# Mutating a minibinder against thiamine-monophosphate kinase

The target is thiamine-monophosphate kinase from Pseudomonadota.

Target sequence: MLLDGDNYKVTAFVPAAYSVKLADRAWEVRAAQRLRKQVFCDEQNLFVETDRDAIDAIAIPIVAMSWNAGMAEQVVGTVRIHAECDGLWRGSRLAVARGYRRMAGLGRELIRVAVGSAHARGCTRFIATVQMANVAFFELLHWQTLEPISVCGMPHALMEADLAYYPPCAPGECAVIAPRRAAA

Starting binder: NELEIIEKLASEDPEKAAELLKQYIDKNSDKSKEEITDEVLDVFEGQGDGPDEPIGILLKVFKEYLEEKQ

Modelled complex:
């Protein structure tokens, strides 16, 4: 390549777009599980070997997908939702890959799709257990604290989303997110 | 952008970052609470698992100060 001139220099430019959708392929579910392990086991030490549990058998996984020109799709974020009883739904395992956490509002869109998807499925109350450092973020997204709770010795809050701010997602809805532009 | 400067300062000088954030809110008092919240979240974007501790502290300051201005 260097001998052929500069016209074939491979630039590091990769146009990126993101989508947030229900996981609909088996590899997306597996990639989401690997991402959860990286975040909850390796980075946060909330779990030792795996963060998988019995809820995974009944939960609906949601994924954030990164798209790069000429490269395979990547799962770069995830959350799961499940119904607990009539109208009560819970979200859990919200995770975004380290390199993608400040780029495109993926956490907010994962939350919106999670609550909106449950809402479309008959949810009347949506709750989550939120790490204490994240409570203000969720409050700004129209969640309220119900009570303090401890998970693995770490402080959390049980929180509930205000469904008035989370309309039901359209059937087959897929959020497409442009990456954050660098400051001009 | 002022918010990006404040965000980068969060871990190095959290008290100064909080002071600058309050000044930013005051300078933008003509924006709705929804508008300024969207701007702040676009820059102070937490992770899917939430913001790191310095950013979480700034978001708490932001929320409390915005409530005081009502």
């Amino acid at each position: 390549m260097l001998l052929d001139g500069d016209n074939y220099k491979v630039t590091a430019f990769v146009p990126a777009a993101y989508s947030v959708k229900l996981a609909d392929r088996a590899w997306e579910v597996r990639a989401a599980q690997r991402l959860r392990k990286q975040v909850f086991c390796d980075e946060q030490n909330l779990f030792v070997e795996t963060d998988r549990d019995a809820i995974d058998a009944i939960a609906i996984p949601i994924v954030a997908m990164s798209w790069n020109a000429g490269m395979a799709e990547q799962v770069v974020g995830t959350v799961r939702i499940h119904a607990e009883c009539d109208g009560l739904w819970r979200g859990s395992r919200l995770a975004v890959a380290r390199g993608y956490r400040r780029m495109a509002g993926l956490g907010r869109e994962l939350i919106r799709v999670a609550v909106g998807s449950a809402h479309a499925r008959g949810c009347t109350r949506f709750i989550a257990t939120v790490q204490m450092a994240n409570v203000a973020f969720f409050e700004l997204l129209h969640w309220q604290t119900l009570e303090p709770i401890s998970v693995c010795g770490m402080p959390h809050a049980l929180m509930e989303a205000d469904l008035a701010y989370y309309p039901p997602c359209a059937p087959g809805e897929c959020a497409v997110i442009a990456p954050r532009r660098a400051a001009a | 952008n002022e918010l990006e400067i404040i965000e980068k300062l969060a871990s190095e000088d959290p008290e100064k970052a909080a002071e600058l954030l309050k000044q930013y809110i005051d300078k933008n008092s003509d924006k709705s609470k929804e508008e300024i919240t969207d701007e702040v979240l676009d820059v102070f974007e937490g992770q899917g698992d939430g913001p790191d501790e310095p950013i979480g502290i700034l978001l708490k300051v932001f929320k409390e100060y915005l409530e005081e201005k009502q």

All structures and binding effects here are computed predictions, not measurements.

## 1. Position 47

Mutating glutamine 47 to proline in the binder's loop is predicted to be inconsequential. Gln47 rests against target Arg101, whereas proline meets target Asn134 and Phe137, apparently an even trade. The starting design remains the baseline.

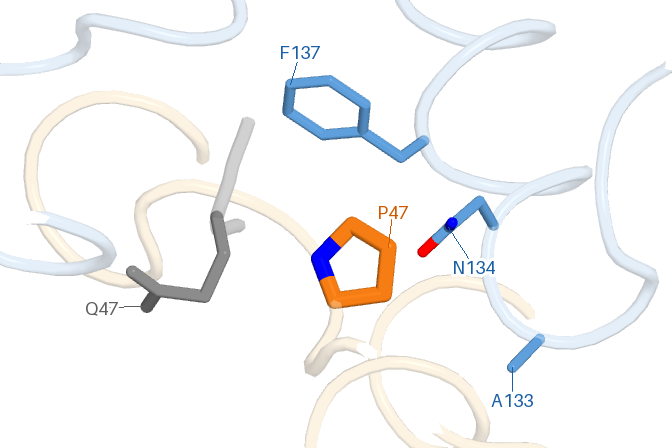
Glutamine 47 (gray) to proline (orange), with target Ala133, Asn134 and Phe137 (blue). Only one of the repeated predictions is pictured each time, with dashes for its possible hydrogen bonds; the description keeps to bonds found in a majority of the models.

## 2. Position 62

The phenylalanine 62 to tyrosine variant looks, in the prediction, neither better nor worse than the baseline. Either ring leans from helix 4 onto target Leu140, and the added hydroxyl finds no target partner. Phe62 stays.

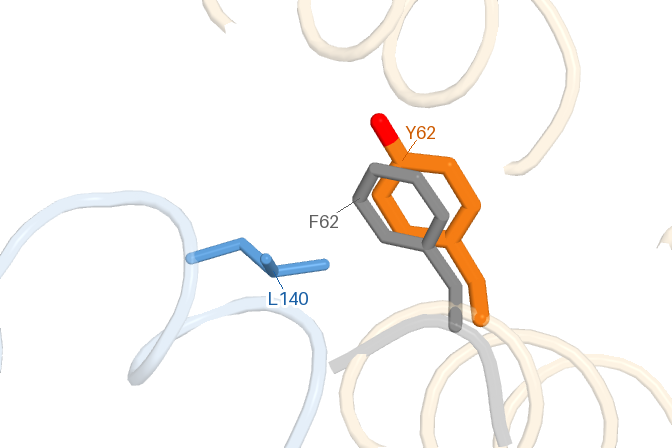
Phenylalanine 62 to tyrosine, with target Leu140.

## 3. Positions 37, 42 and 62

Threonine 37 to valine, aspartate 42 to glutamate and phenylalanine 62 to methionine together bring a loss in predicted binding. Val37 and Met62 still touch target Leu140. In a shifted pose, Glu42 on helix 3 keeps the salt bridge to target Arg108 but loses a backbone hydrogen bond to target Arg180. No single mutation can be blamed, and none is kept.

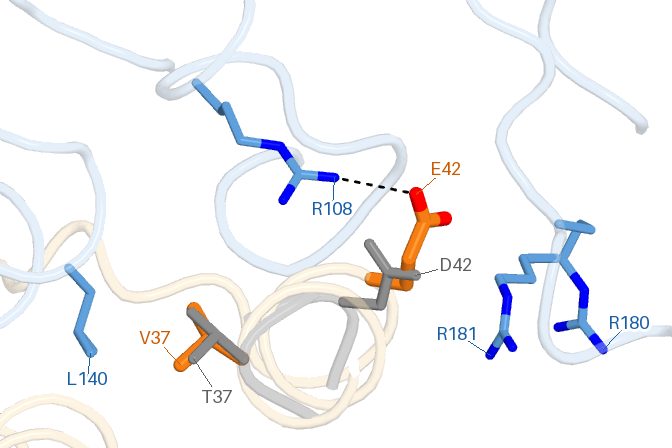
Aspartate 42 to glutamate and threonine 37 to valine, with target Arg108, Leu140 and Arg180.

## 4. Position 48

Once glycine 48 is mutated to arginine, the modelled interaction is strengthened. The loop glycine only grazes the target, while arginine sits near the like charge of target Arg102, which does not explain a gain. The pose also shifts, bringing binder Asp42 against target Arg180. This variant becomes the baseline.

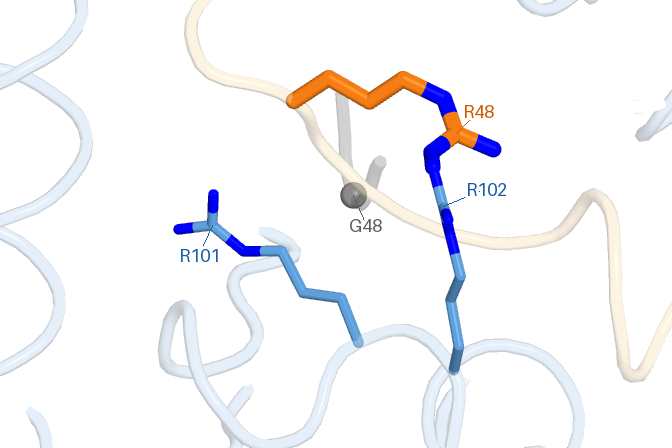
Glycine 48 to arginine, with target Arg101 and Arg102.

## 5. Position 49

With aspartate 49 mutated to glycine, the binder is expected to underperform the baseline. The loop gives up its contact with target Arg98 and merely brushes target Ala133. The pose moves and binder Asp42 no longer rests on target Arg180, so this setting seems to offer nothing in return. Asp49 stays.

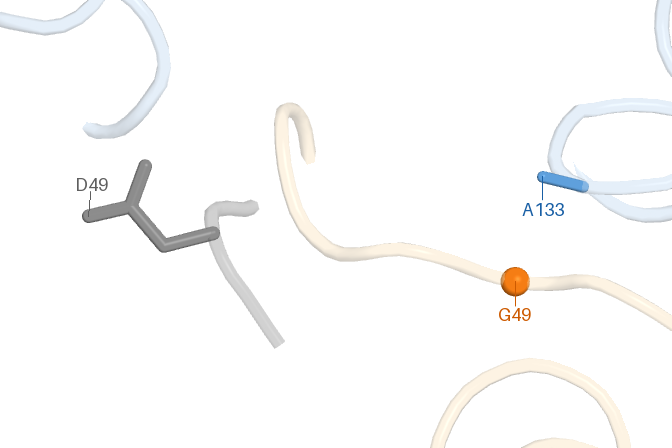
Aspartate 49 to glycine, with target Ala133.

## 6. Position 45

Following mutation of glutamate 45 to lysine, the complex shows severely impaired predicted binding. The loop glutamate forms a salt bridge with target Arg108 and hydrogen bonds to the backbone of target Gly107 and Arg108. Lysine loses these and lies along target Arg102, Met103 and Ala104. This arginine-rich surface probably prefers a negative charge here, and Glu45 is retained.

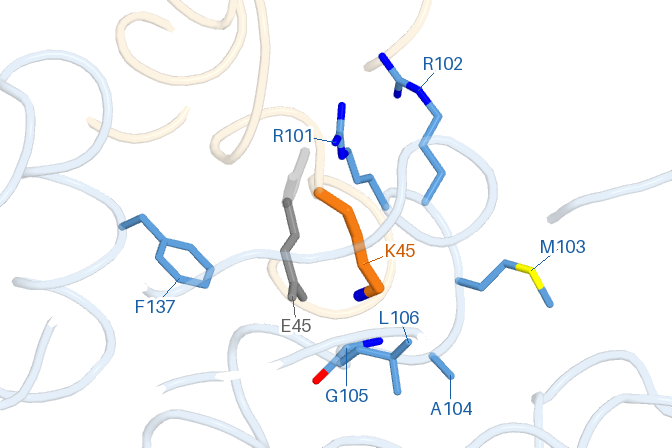
Glutamate 45 to lysine, with target Arg101 through Leu106 and Phe137.

## 7. Position 59

Leucine 59 to glutamine is predicted to be strongly detrimental. From helix 4, leucine spans target Phe137 and Leu140, but glutamine reaches only Phe137. A polar amide is likely a poor cover for this hydrophobic patch. The baseline stands.

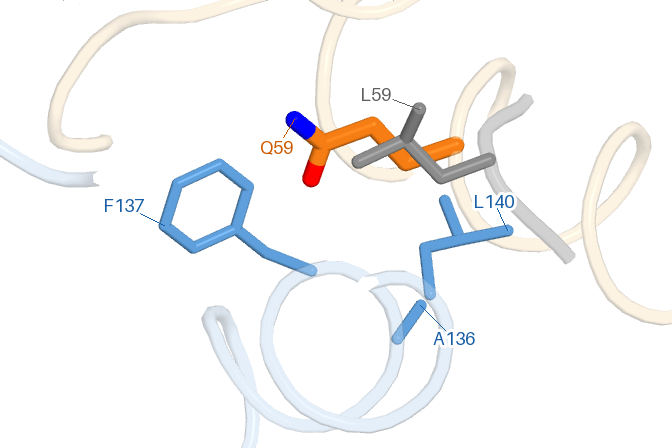
Leucine 59 to glutamine, with target Phe137 and Leu140.

## 8. Positions 47, 48 and 49

The variant combining glutamine 47 to proline, arginine 48 to glycine and aspartate 49 to glycine is modelled as a better binder and becomes the baseline. The pose shifts. Replacing glutamine's hydrogen bonds to the target backbone, Pro47 nestles among target Leu94, Asn134, Phe137 and Phe138. Gly48 bonds backbone to backbone with target Val96, and the Gly49 backbone hydrogen-bonds to target Gln44.

Neither Pro47 nor Gly49 helps alone in the earlier variants, which suggests cooperation: flexible glycines may let the rigid proline settle into the hydrophobic site.

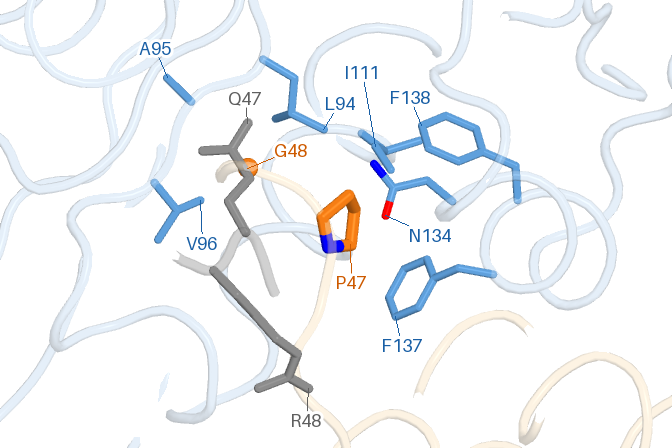
Glutamine 47 to proline and arginine 48 to glycine, with target Leu94, Val96, Asn134, Phe137 and Phe138.

## 9. Positions 41, 45 and 62

Leucine 41 to phenylalanine, glutamate 45 to glutamine and phenylalanine 62 to methionine together cause a large predicted loss, leaving no reliable pose. In the baseline, Leu41 on helix 3 fits against target Arg108, Phe137, Leu140 and Leu141, and Glu45 now pairs with target Arg102. Crowding and lost charge are plausible causes but cannot be separated. All three mutations are dropped.

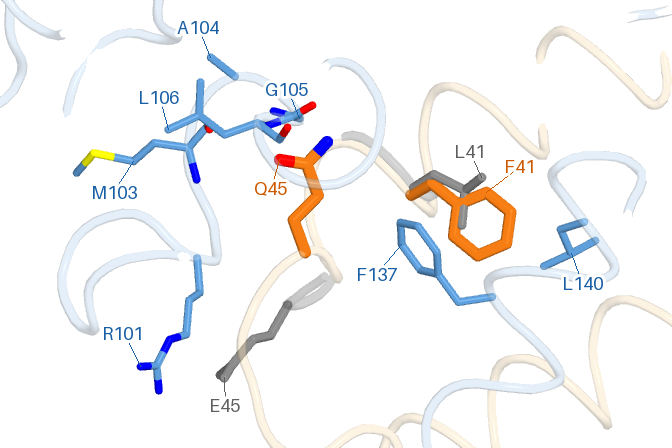
Leucine 41 to phenylalanine and glutamate 45 to glutamine, overlaid on the baseline pose, with target Arg101, Phe137 and Leu140.

## 10. Position 38

Once aspartate 38 is mutated to serine, the predicted interaction is essentially preserved. Helix 3 loses a salt bridge to target Arg108, which serine hardly reaches. Exposed ion pairs often contribute little because water competes for both charges, and that may apply here. Asp38 stays.

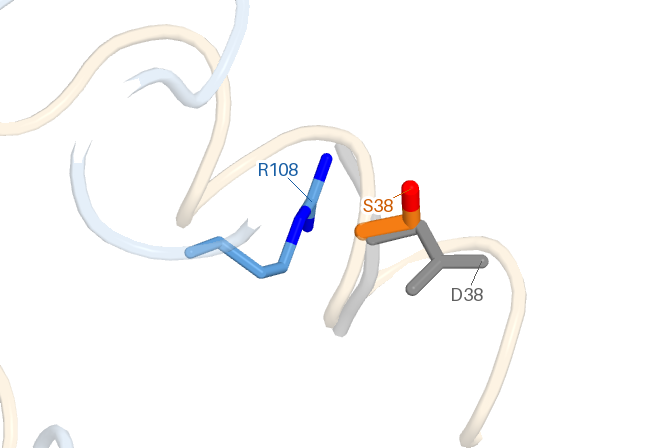
Aspartate 38 to serine, with target Arg108.

## 11. Position 63

With lysine 63 mutated to valine, the binder underperforms the baseline in the prediction. Lysine extends from helix 4 to target Glu139 and Leu140, while the shorter, uncharged valine reaches only Leu140. Binder Leu41 and Leu59 also lose contact with target Leu141 and Leu140, respectively, suggesting looser packing. Lys63 is retained.

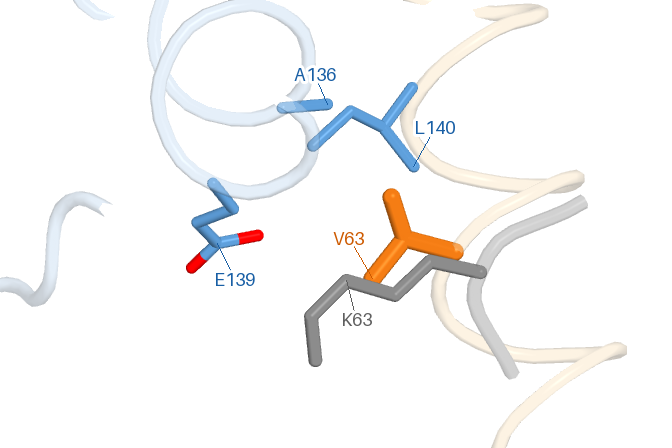
Lysine 63 to valine, with target Glu139 and Leu140.

## 12. Position 45

Following mutation of glutamate 45 to tyrosine, the modelled complex shows impaired binding. Tyrosine still lies against target Arg101 and Arg102 but cannot form the salt bridge to Arg102. As with lysine, the missing negative charge is the likely cost. The baseline is unchanged.

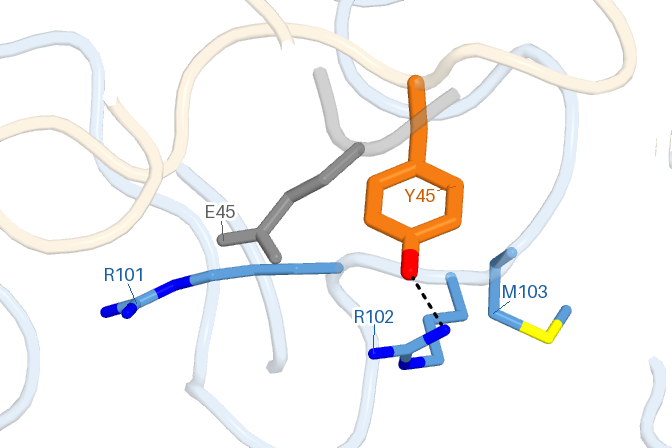
Glutamate 45 to tyrosine, with target Arg101, Arg102 and Met103.

## 13. Position 49

Glycine 49 to glutamine is computed to be highly detrimental. The bond to target Gln44 survives and the side chain touches target Arg101, but binder Gly46 and Gly48 lose their backbone bonds to target Arg101 and Val96, and Pro47 leaves target Phe138. This loop arrangement seems to depend on glycine, so Gly49 stays.

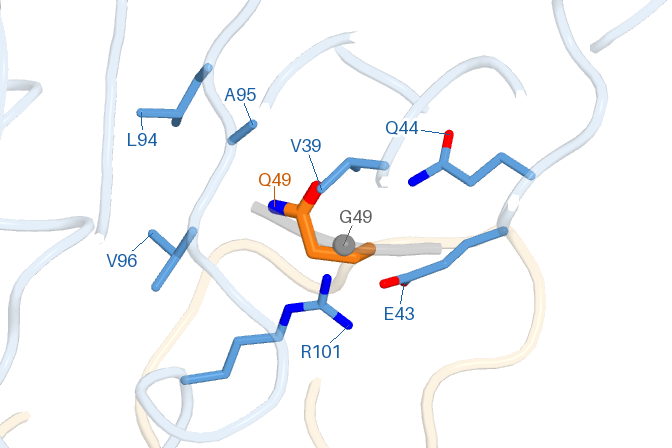
Glycine 49 to glutamine, with target Gln44, Val96 and Arg101.

## 14. Position 50

The glycine 50 to glutamate variant is predicted to bind better and becomes the baseline. Where the loop glycine scarcely meets the target, glutamate rests on target Glu43 and hydrogen-bonds to it through the backbone. Binder Pro51 also gains contact with target Gln131. These additions apparently outweigh the repulsion between the two glutamates.

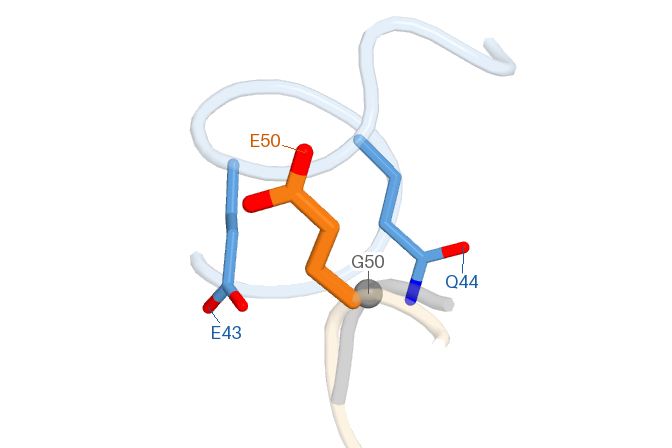
Glycine 50 to glutamate, with target Glu43 and Gln44.

## 15. Positions 33, 37 and 46

Lysine 33 to proline, threonine 37 to isoleucine and glycine 46 to asparagine together give a loss in predicted binding. Position 33 has no lasting target contact either way, though proline can disturb a helix, and Ile37 still touches target Leu140. Asn46 replaces a backbone-to-backbone bond with a side-chain bond to the backbone of target Arg101, while binder Glu50 loses its bond to target Glu43. The cause is unresolved, and none is kept.

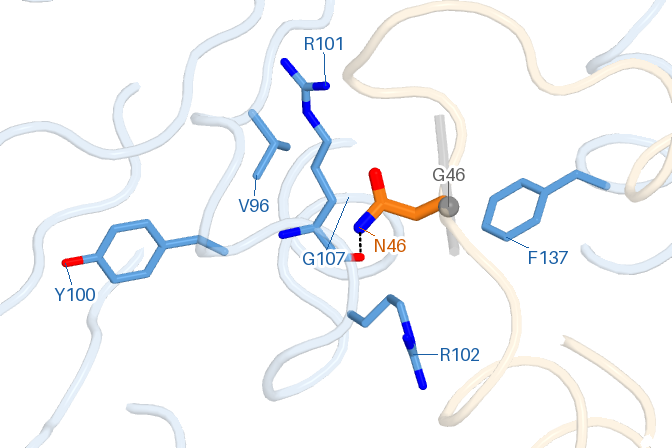
Glycine 46 to asparagine, with target Val96, Arg101 and Arg102.

## What the target wants

The best design is variant 14, which carries Pro47, Gly49 and Glu50 and is predicted to bind far better than the starting design.

Final binder: NELEIIEKLASEDPEKAAELLKQYIDKNSDKSKEEITDEVLDVFEGPGGEPDEPIGILLKVFKEYLEEKQ

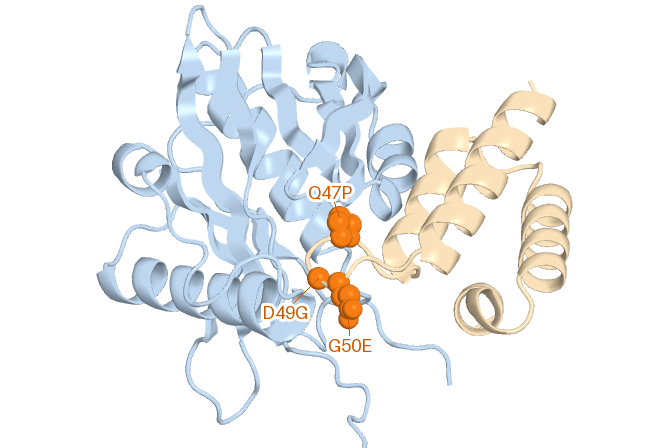
The final complex, with the target pale blue, the binder pale orange and the mutated side chains as orange spheres.

The predictions favor hydrophobic cover for target Phe137 and Leu140, supplied by binder Leu41 and Leu59, with either Phe62 or Tyr62 alongside. They also favor a long, positive residue at binder position 63 beside target Glu139 and a negative one at 45 facing the target's arginines. Binder Asp42 bridges target Arg108 and Arg180, though it is never tested alone, while Asp38 appears dispensable.

In the binder's loop, they favor Pro47 against target Phe137 and Phe138, glycines at 46, 48 and 49 making backbone hydrogen bonds, and Glu50 against target Glu43. They argue against a polar residue at 59, a short one at 63, loss of the acid at 45, and a bulky side chain at 49 once the loop takes this shape.